# Minibinder mutations against a Flammeovirgaceae DUF4259 protein

The target is a DUF4259 domain-containing protein from Flammeovirgaceae, and the sequence shown may be a single domain of it.

Target sequence: MGAWGTKVFEDDLSFDWYDEFCESDQSIEKLENAFEDVIETEDYLDHEFGIAALVSAELLAAALGAPSEDFPKEDYHQGEDGDDPLPLLNLGRIREDIDAELVEKARKAVKKVGHFSHSEIRELWEESDSYEEWLRTLSELIERLKM

Starting minibinder, 89 residues: QRLYLALLSDPERRAARVAKRRARRALFAMGFEPKRLELISLERRGDNYFVEVHAFIKGNRYFIARVHLVEEDGKFRLISEELELRRIQ

The site on the target is strongly acidic. It includes the N-terminal loop around W4, a helical stretch from D12 to E23, and the segment from Y76 to L86, which runs from a helix into a loop rich in aspartate. The starting binder meets it with its own N-terminal loop, the arginine-rich helix 1 and the edge of strand 4.

All structures and binding effects here are inferred by computation, and none is an experimental observation. Mutations are always in the binder. Each variant is built on and compared with the baseline, meaning the best design up to that point.

## L5P/R22K

L5P/R22K is a much better predicted binder than the starting design and becomes the baseline. In the N-terminal loop, P5 keeps the leucine's contacts with target G2 and D12 and adds W4. On helix 1, K22 pairs with target D83 and D84, where arginine paired with D81 and D83. Proline may stiffen the loop while offering its ring to the tryptophan, though either mutation could account for the gain.

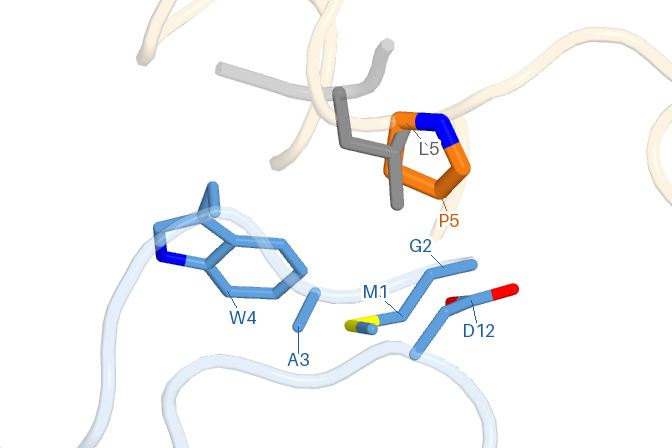
L5P beside target G2, W4 and D12, with the old side chain gray, the new one orange and target residues blue. The close-ups each come from a single predicted structure, whose polar contacts are dashed; the text goes by what most predictions agree on, which may be fewer bonds.

## F28R/V51A

F28R/V51A gives a predicted gain, and both mutations are carried forward. F28, on helix 1, only grazes target E23, whereas R28 forms a salt bridge with target E20, a natural match for this acidic surface. Position 51, in strand 2, has no lasting contact either way. The binder also repositions, its R17 trading target D12 and D16 for E80, so the new bridge may be only part of the explanation.

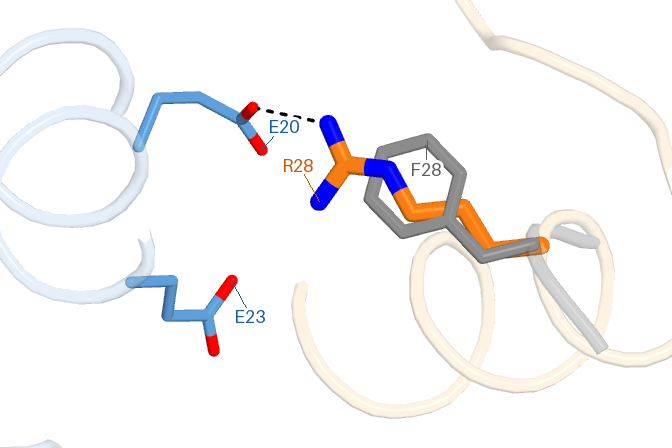
F28R near target E20 and E23, with the old binder laid onto the new pose.

## R28N/E38D

With R28N/E38D, predicted binding is about unchanged, and the baseline stays. N28 gives up the bridge to target E20, and position 38, in strand 1, remains off the interface. That bridge therefore looks dispensable. Binder E33 also ceases to lie near target E20, and relief of this like-charge approach may offset the loss.

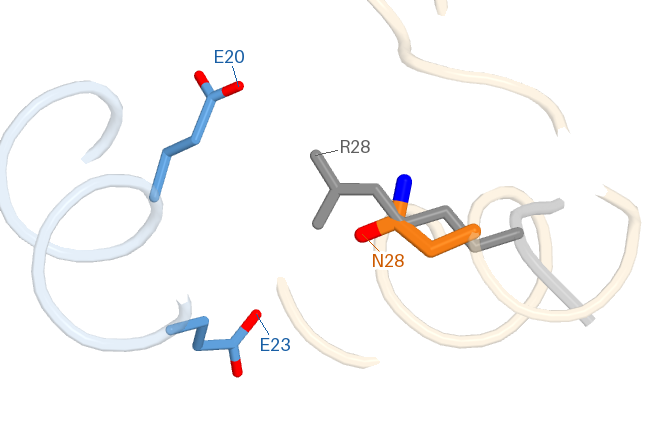
R28N with target E20 and E23.

## A6P/R87E

A6P/R87E is a poorer predicted binder and is set aside. P6 rests against target W4 as alanine does, but neighbouring P5 loses its hold on target G2 and W4, and binder R2 loses target D12. Consecutive prolines may constrain the loop unhelpfully. Position 87, in strand 4, makes no regular contact, although its charge reversal could matter near so acidic a partner.

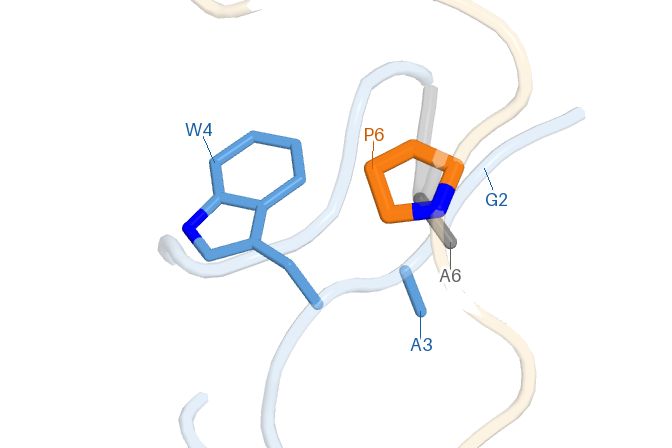
A6P next to target G2, A3 and W4.

## R17K/L37E

R17K/L37E brings a large predicted loss, with no reliable placement on the target. In the baseline, R17 of helix 1 lies against target F15 and Y76 and bridges to E80. Lysine keeps the charge but lacks arginine's reach and flat guanidinium group. Meanwhile, L37E puts an acid in strand 1 where leucine brushes target D16, so either change could be responsible.

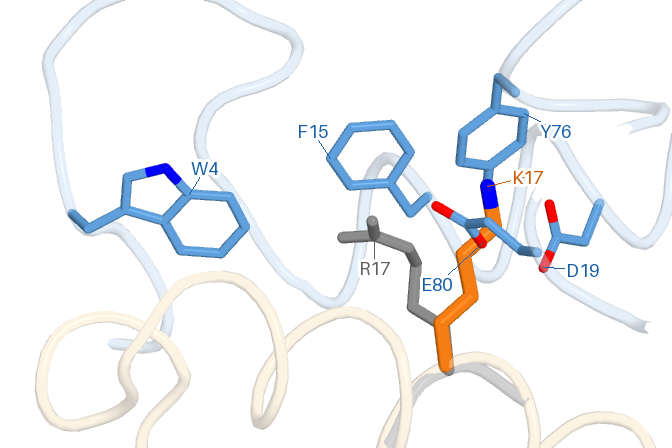
R17K near target F15, Y76 and E80, with the variant laid onto the earlier design's pose.

## R21L/R28F

R21L/R28F is a far poorer predicted binder, and its binding mode is uncertain. R21, in the middle of helix 1, bridges target D19 and E80, hydrogen-bonds to Y76 and leans on L86. Leucine can supply none of those polar interactions. Since the earlier variant containing R28N holds level, R21L is the likelier cause, though restoring F28 may contribute.

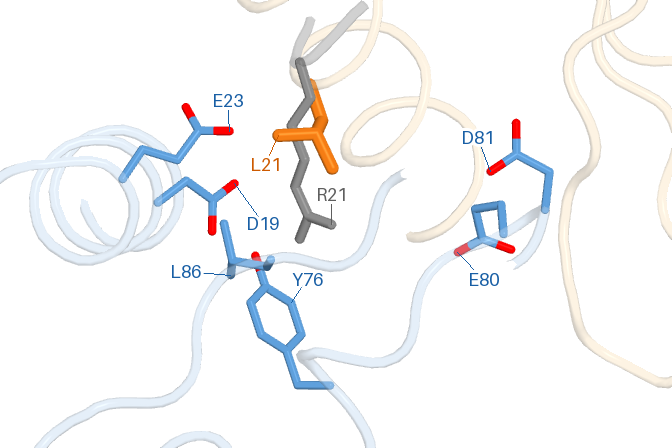
R21L among target D19, Y76, E80 and L86.

## R25E/K75R

For R25E/K75R the predicted loss is large, and no dependable complex emerges. R25, on helix 1, pairs with target E23, D81 and D84, so glutamate there would face its own charge. K75, in strand 4, hydrogen-bonds to the backbone of target Q78 and lies across G79 and G82, where arginine's broader tip may fit badly. Repulsion is the simpler explanation, but the effects are not separated.

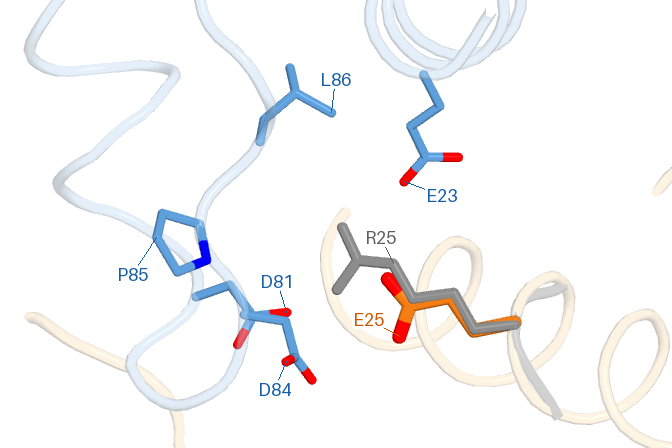
R25E near target E23, D81 and D84, with the variant laid onto the earlier design's pose.

## R24G/K75E

R24G/K75E makes a much poorer predicted binder, whose position is unresolved. Glycine removes the side chain that pairs with target E20 and tends to destabilize a helix. Glutamate at 75 cannot donate lysine's side-chain hydrogen bond to the backbone of target Q78, and it brings negative charge to an acidic loop.

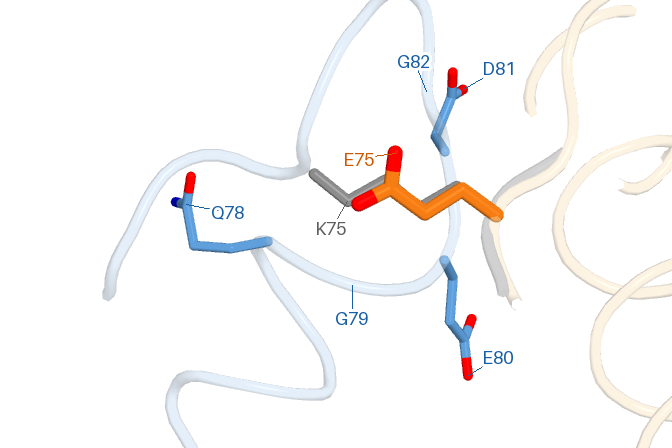
K75E by target Q78, G79 and G82, with the variant laid onto the earlier design's pose.

## R14N/R17L

R14N/R17L produces a large predicted loss. N14, on helix 1, no longer reaches target E80. L17 still touches target F15 but loses Y76 and the E80 bridge. Binder V18 and R21 also give up contacts with target E80, suggesting that helix 1 grips this glutamate cooperatively and that hydrophobic contact with F15 is not enough.

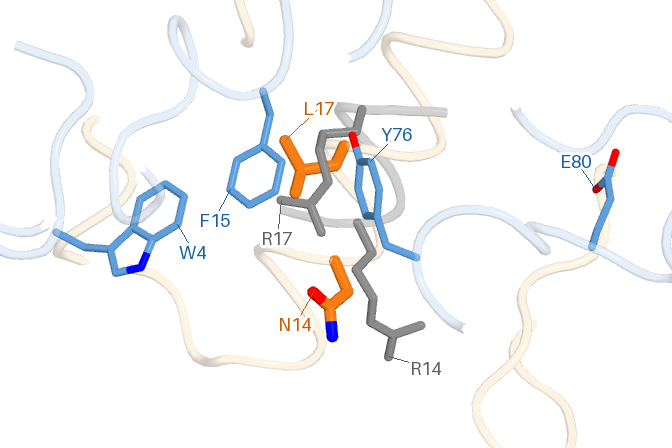
R14N and R17L with target W4, F15, Y76 and E80.

## V18I/K22A

V18I/K22A is a far poorer predicted binder, and the model cannot place it with confidence. Both positions are on helix 1, facing the target's acidic loop. Alanine removes the salt bridges from K22 to target D81, D83 and D84. V18 sits against target E80 and D81, where isoleucine's extra carbon may cause crowding.

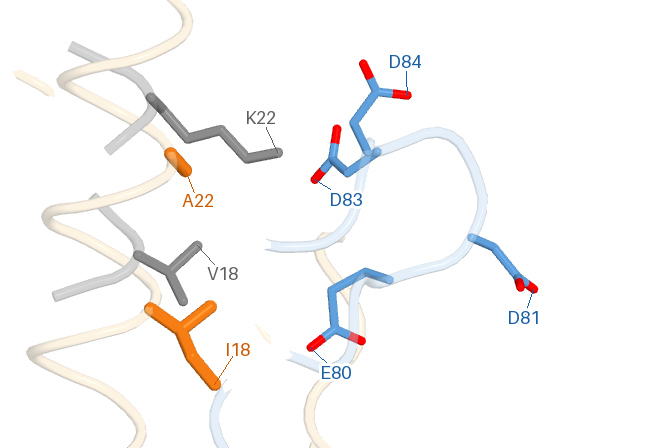
V18I and K22A facing target E80, D81, D83 and D84.

## R17K/V18I

R17K/V18I also incurs a large predicted loss, leaving no trustworthy pose. Both mutations are chemically conservative, yet both alter residues that touch target E80. Side-chain shape therefore seems to matter here even when charge is preserved. Each mutation has appeared with a different partner, but neither alone, so the blame cannot be divided.

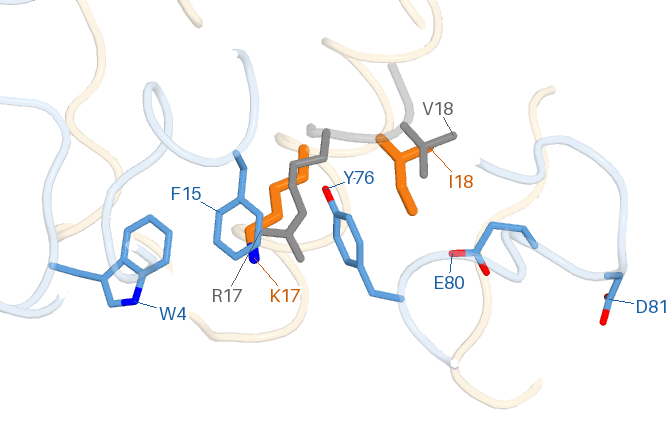
R17K and V18I near target F15, Y76, E80 and D81.

## R25A/R28Y

The outcome of R25A/R28Y is a large predicted loss. A25 still touches target D84 but loses the arginine's salt bridges and backbone hydrogen bond, while Y28 settles against target E23 instead of bridging to E20. The binder moves, its R17 leaving target E80 for D16 and D19. This fits a role for R25 in holding helix 1 in register, although tyrosine could also drive the shift.

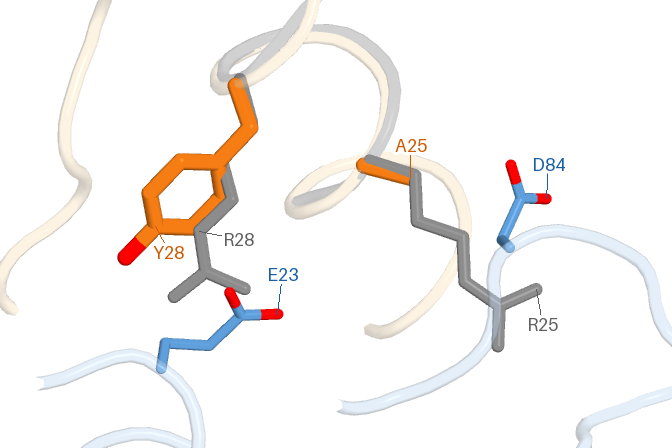
R25A and R28Y by target E23 and D84, with the old binder laid onto the new pose.

## P5S/K22R

P5S/K22R is a much poorer predicted binder. S5 hydrogen-bonds to target D12 and the G2 backbone but loses the contact with W4. R22 pairs only with target D81, giving up D83 and D84, and binder K75 loses its bond to target Q78. The new hydrogen bonds apparently do not make up for what proline and lysine provide.

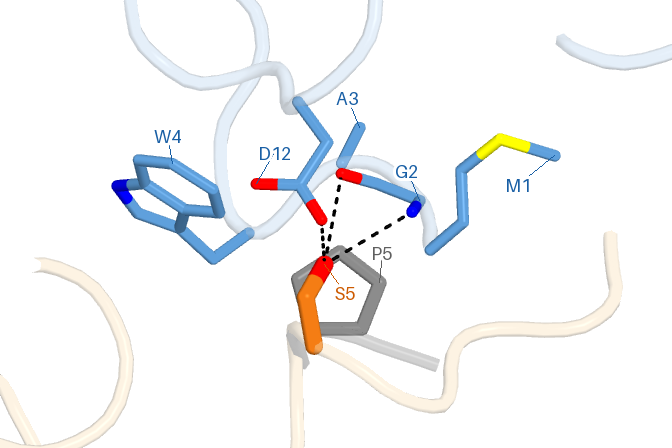
P5S beside target G2, W4 and D12.

## R17W/F76N

R17W/F76N leads to a large predicted loss and an ill-defined complex. Tryptophan might suit the target's F15 and Y76, but it is bulky and cannot form a salt bridge with E80. Binder F76, in strand 4, bonds backbone to backbone with target E80 and G82. Asparagine retains those backbone groups but favors strands less, so any harm from it is probably indirect.

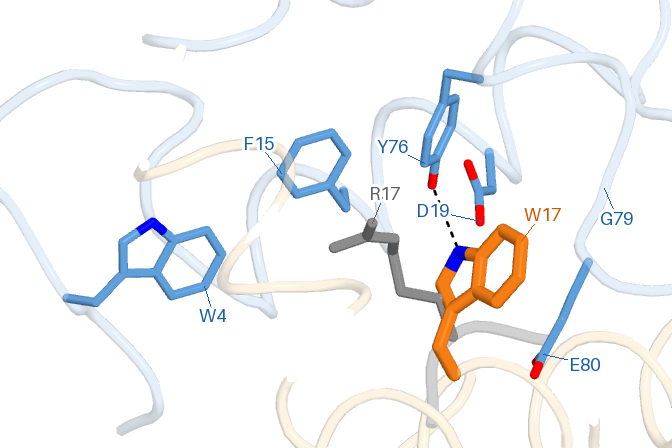
R17W among target F15, Y76 and E80.

## P5L/R61Q

P5L/R61Q yields a far poorer predicted binder. L5 touches target G2, W4 and D12 just as proline does, and position 61, in strand 3, stays clear of the target, so contacts at the mutated sites do not explain the result. Elsewhere, binder R2 loses target D12 and binder R21 loses its bridge to target E80. Proline's rigidity may be what counts, though R61Q also removes a positive charge.

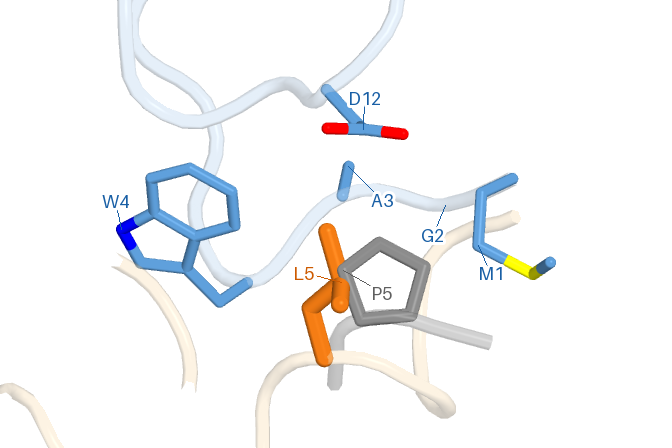
P5L against target G2, W4 and D12.

## R17E/K75H

With R17E/K75H comes a large predicted loss and no credible binding mode. E17 places a negative charge where arginine pairs with target E80. Histidine at 75 is shorter than lysine and mostly neutral, and it may not reach the backbone of target Q78.

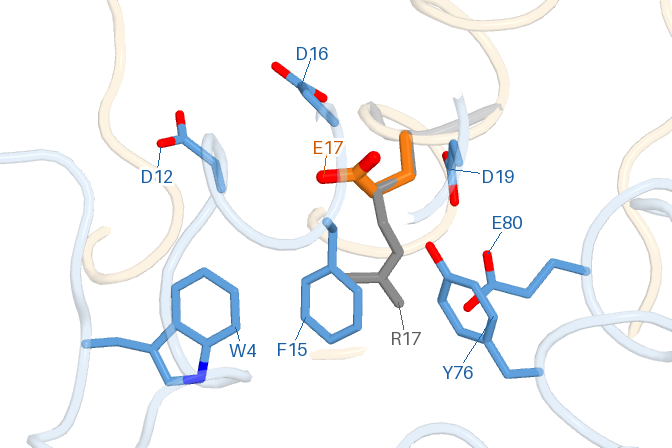
R17E near target F15, Y76 and E80, with the variant laid onto the earlier design's pose.

## P34V/H68V

P34V/H68V is a better predicted binder and takes over as the baseline. V34, in a loop, only skims target E20, and position 68, in strand 3, makes no persistent contact before or after. Binder E33 no longer sits close to target E20, which may ease repulsion, but binder R28 loses its bridge to that same glutamate. Valine's preference for strands could help the fold. The contacts leave the gain largely unexplained.

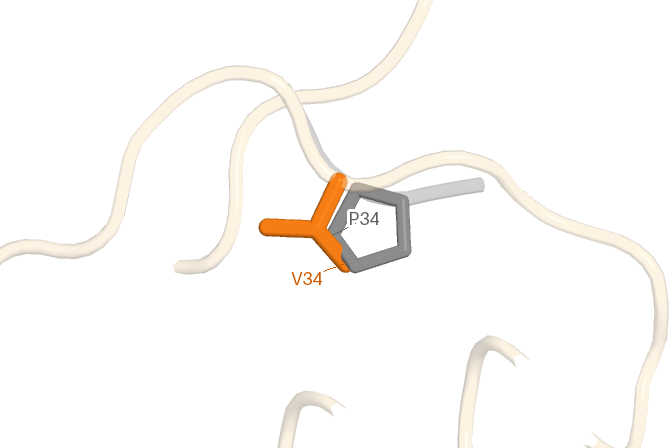
P34V, with no target residue close enough to be drawn.

## K22Q/K75T

K22Q/K75T results in a large predicted loss and is not kept. Q22 gives up the bridges to target D81, D83 and D84, retaining only a glancing contact with D84. T75 merely brushes target G79 and E80, without the bond to Q78. Long, charged side chains seem to suit this loop better than neutral polar ones.

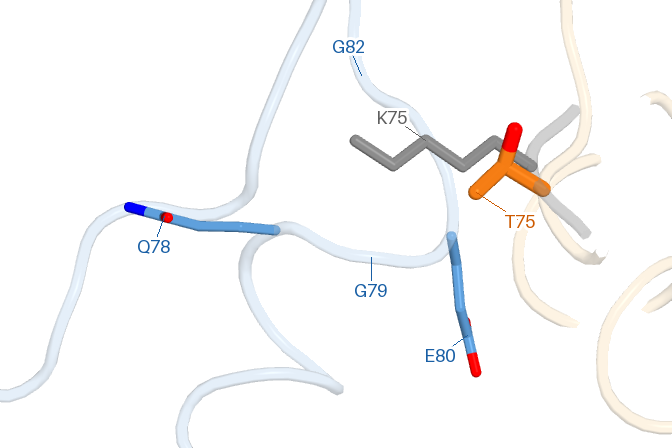
K75T alongside target Q78, G79, E80 and G82.

## The resulting design

The best design overall carries L5P/R22K/F28R/V51A/P34V/H68V. It is a far better predicted binder than the start, with a confidently modelled interface.

Final sequence: QRLYPALLSDPERRAARVAKRKARRALRAMGFEVKRLELISLERRGDNYFAEVHAFIKGNRYFIARVVLVEEDGKFRLISEELELRRIQ

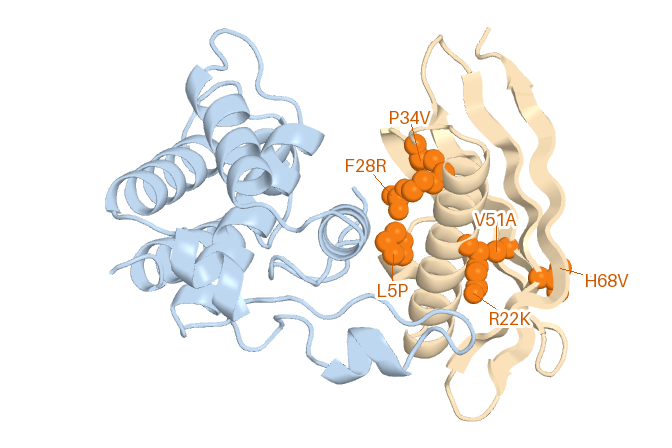
The whole final complex, with the target pale blue, the binder pale orange and side chains that differ from the start as orange spheres.

## What this target wants from a binder

The predictions favor a positively charged helix lying between the target's acidic helix and acidic loop. At its core, binder R17 and R21 combine packing near target Y76 with salt bridges to E80, while binder R14 and V18 also close around that glutamate. Binder K22 and R25 engage the target's D81 to D84 stretch, and binder K20, R24 and R25 meet target D12, D16, E20 and E23. R28, which finally pairs with target E23, appears more negotiable.

On one flank, the predictions favor proline at binder position 5, against target G2, W4 and D12, with alanine at 6. On the other, they favor lysine at 75 reaching the backbone of target Q78, and an intact strand 4 edge bonding to target E80, G82 and D83.

The changes to avoid are acidic or neutral replacements for the core basic residues, a second proline at 6 and probably extra bulk at 18. Even swaps between lysine and arginine at 17, 22 and 75 accompany large predicted losses from the baseline. Because every variant carries paired mutations, these preferences for individual positions remain inferences.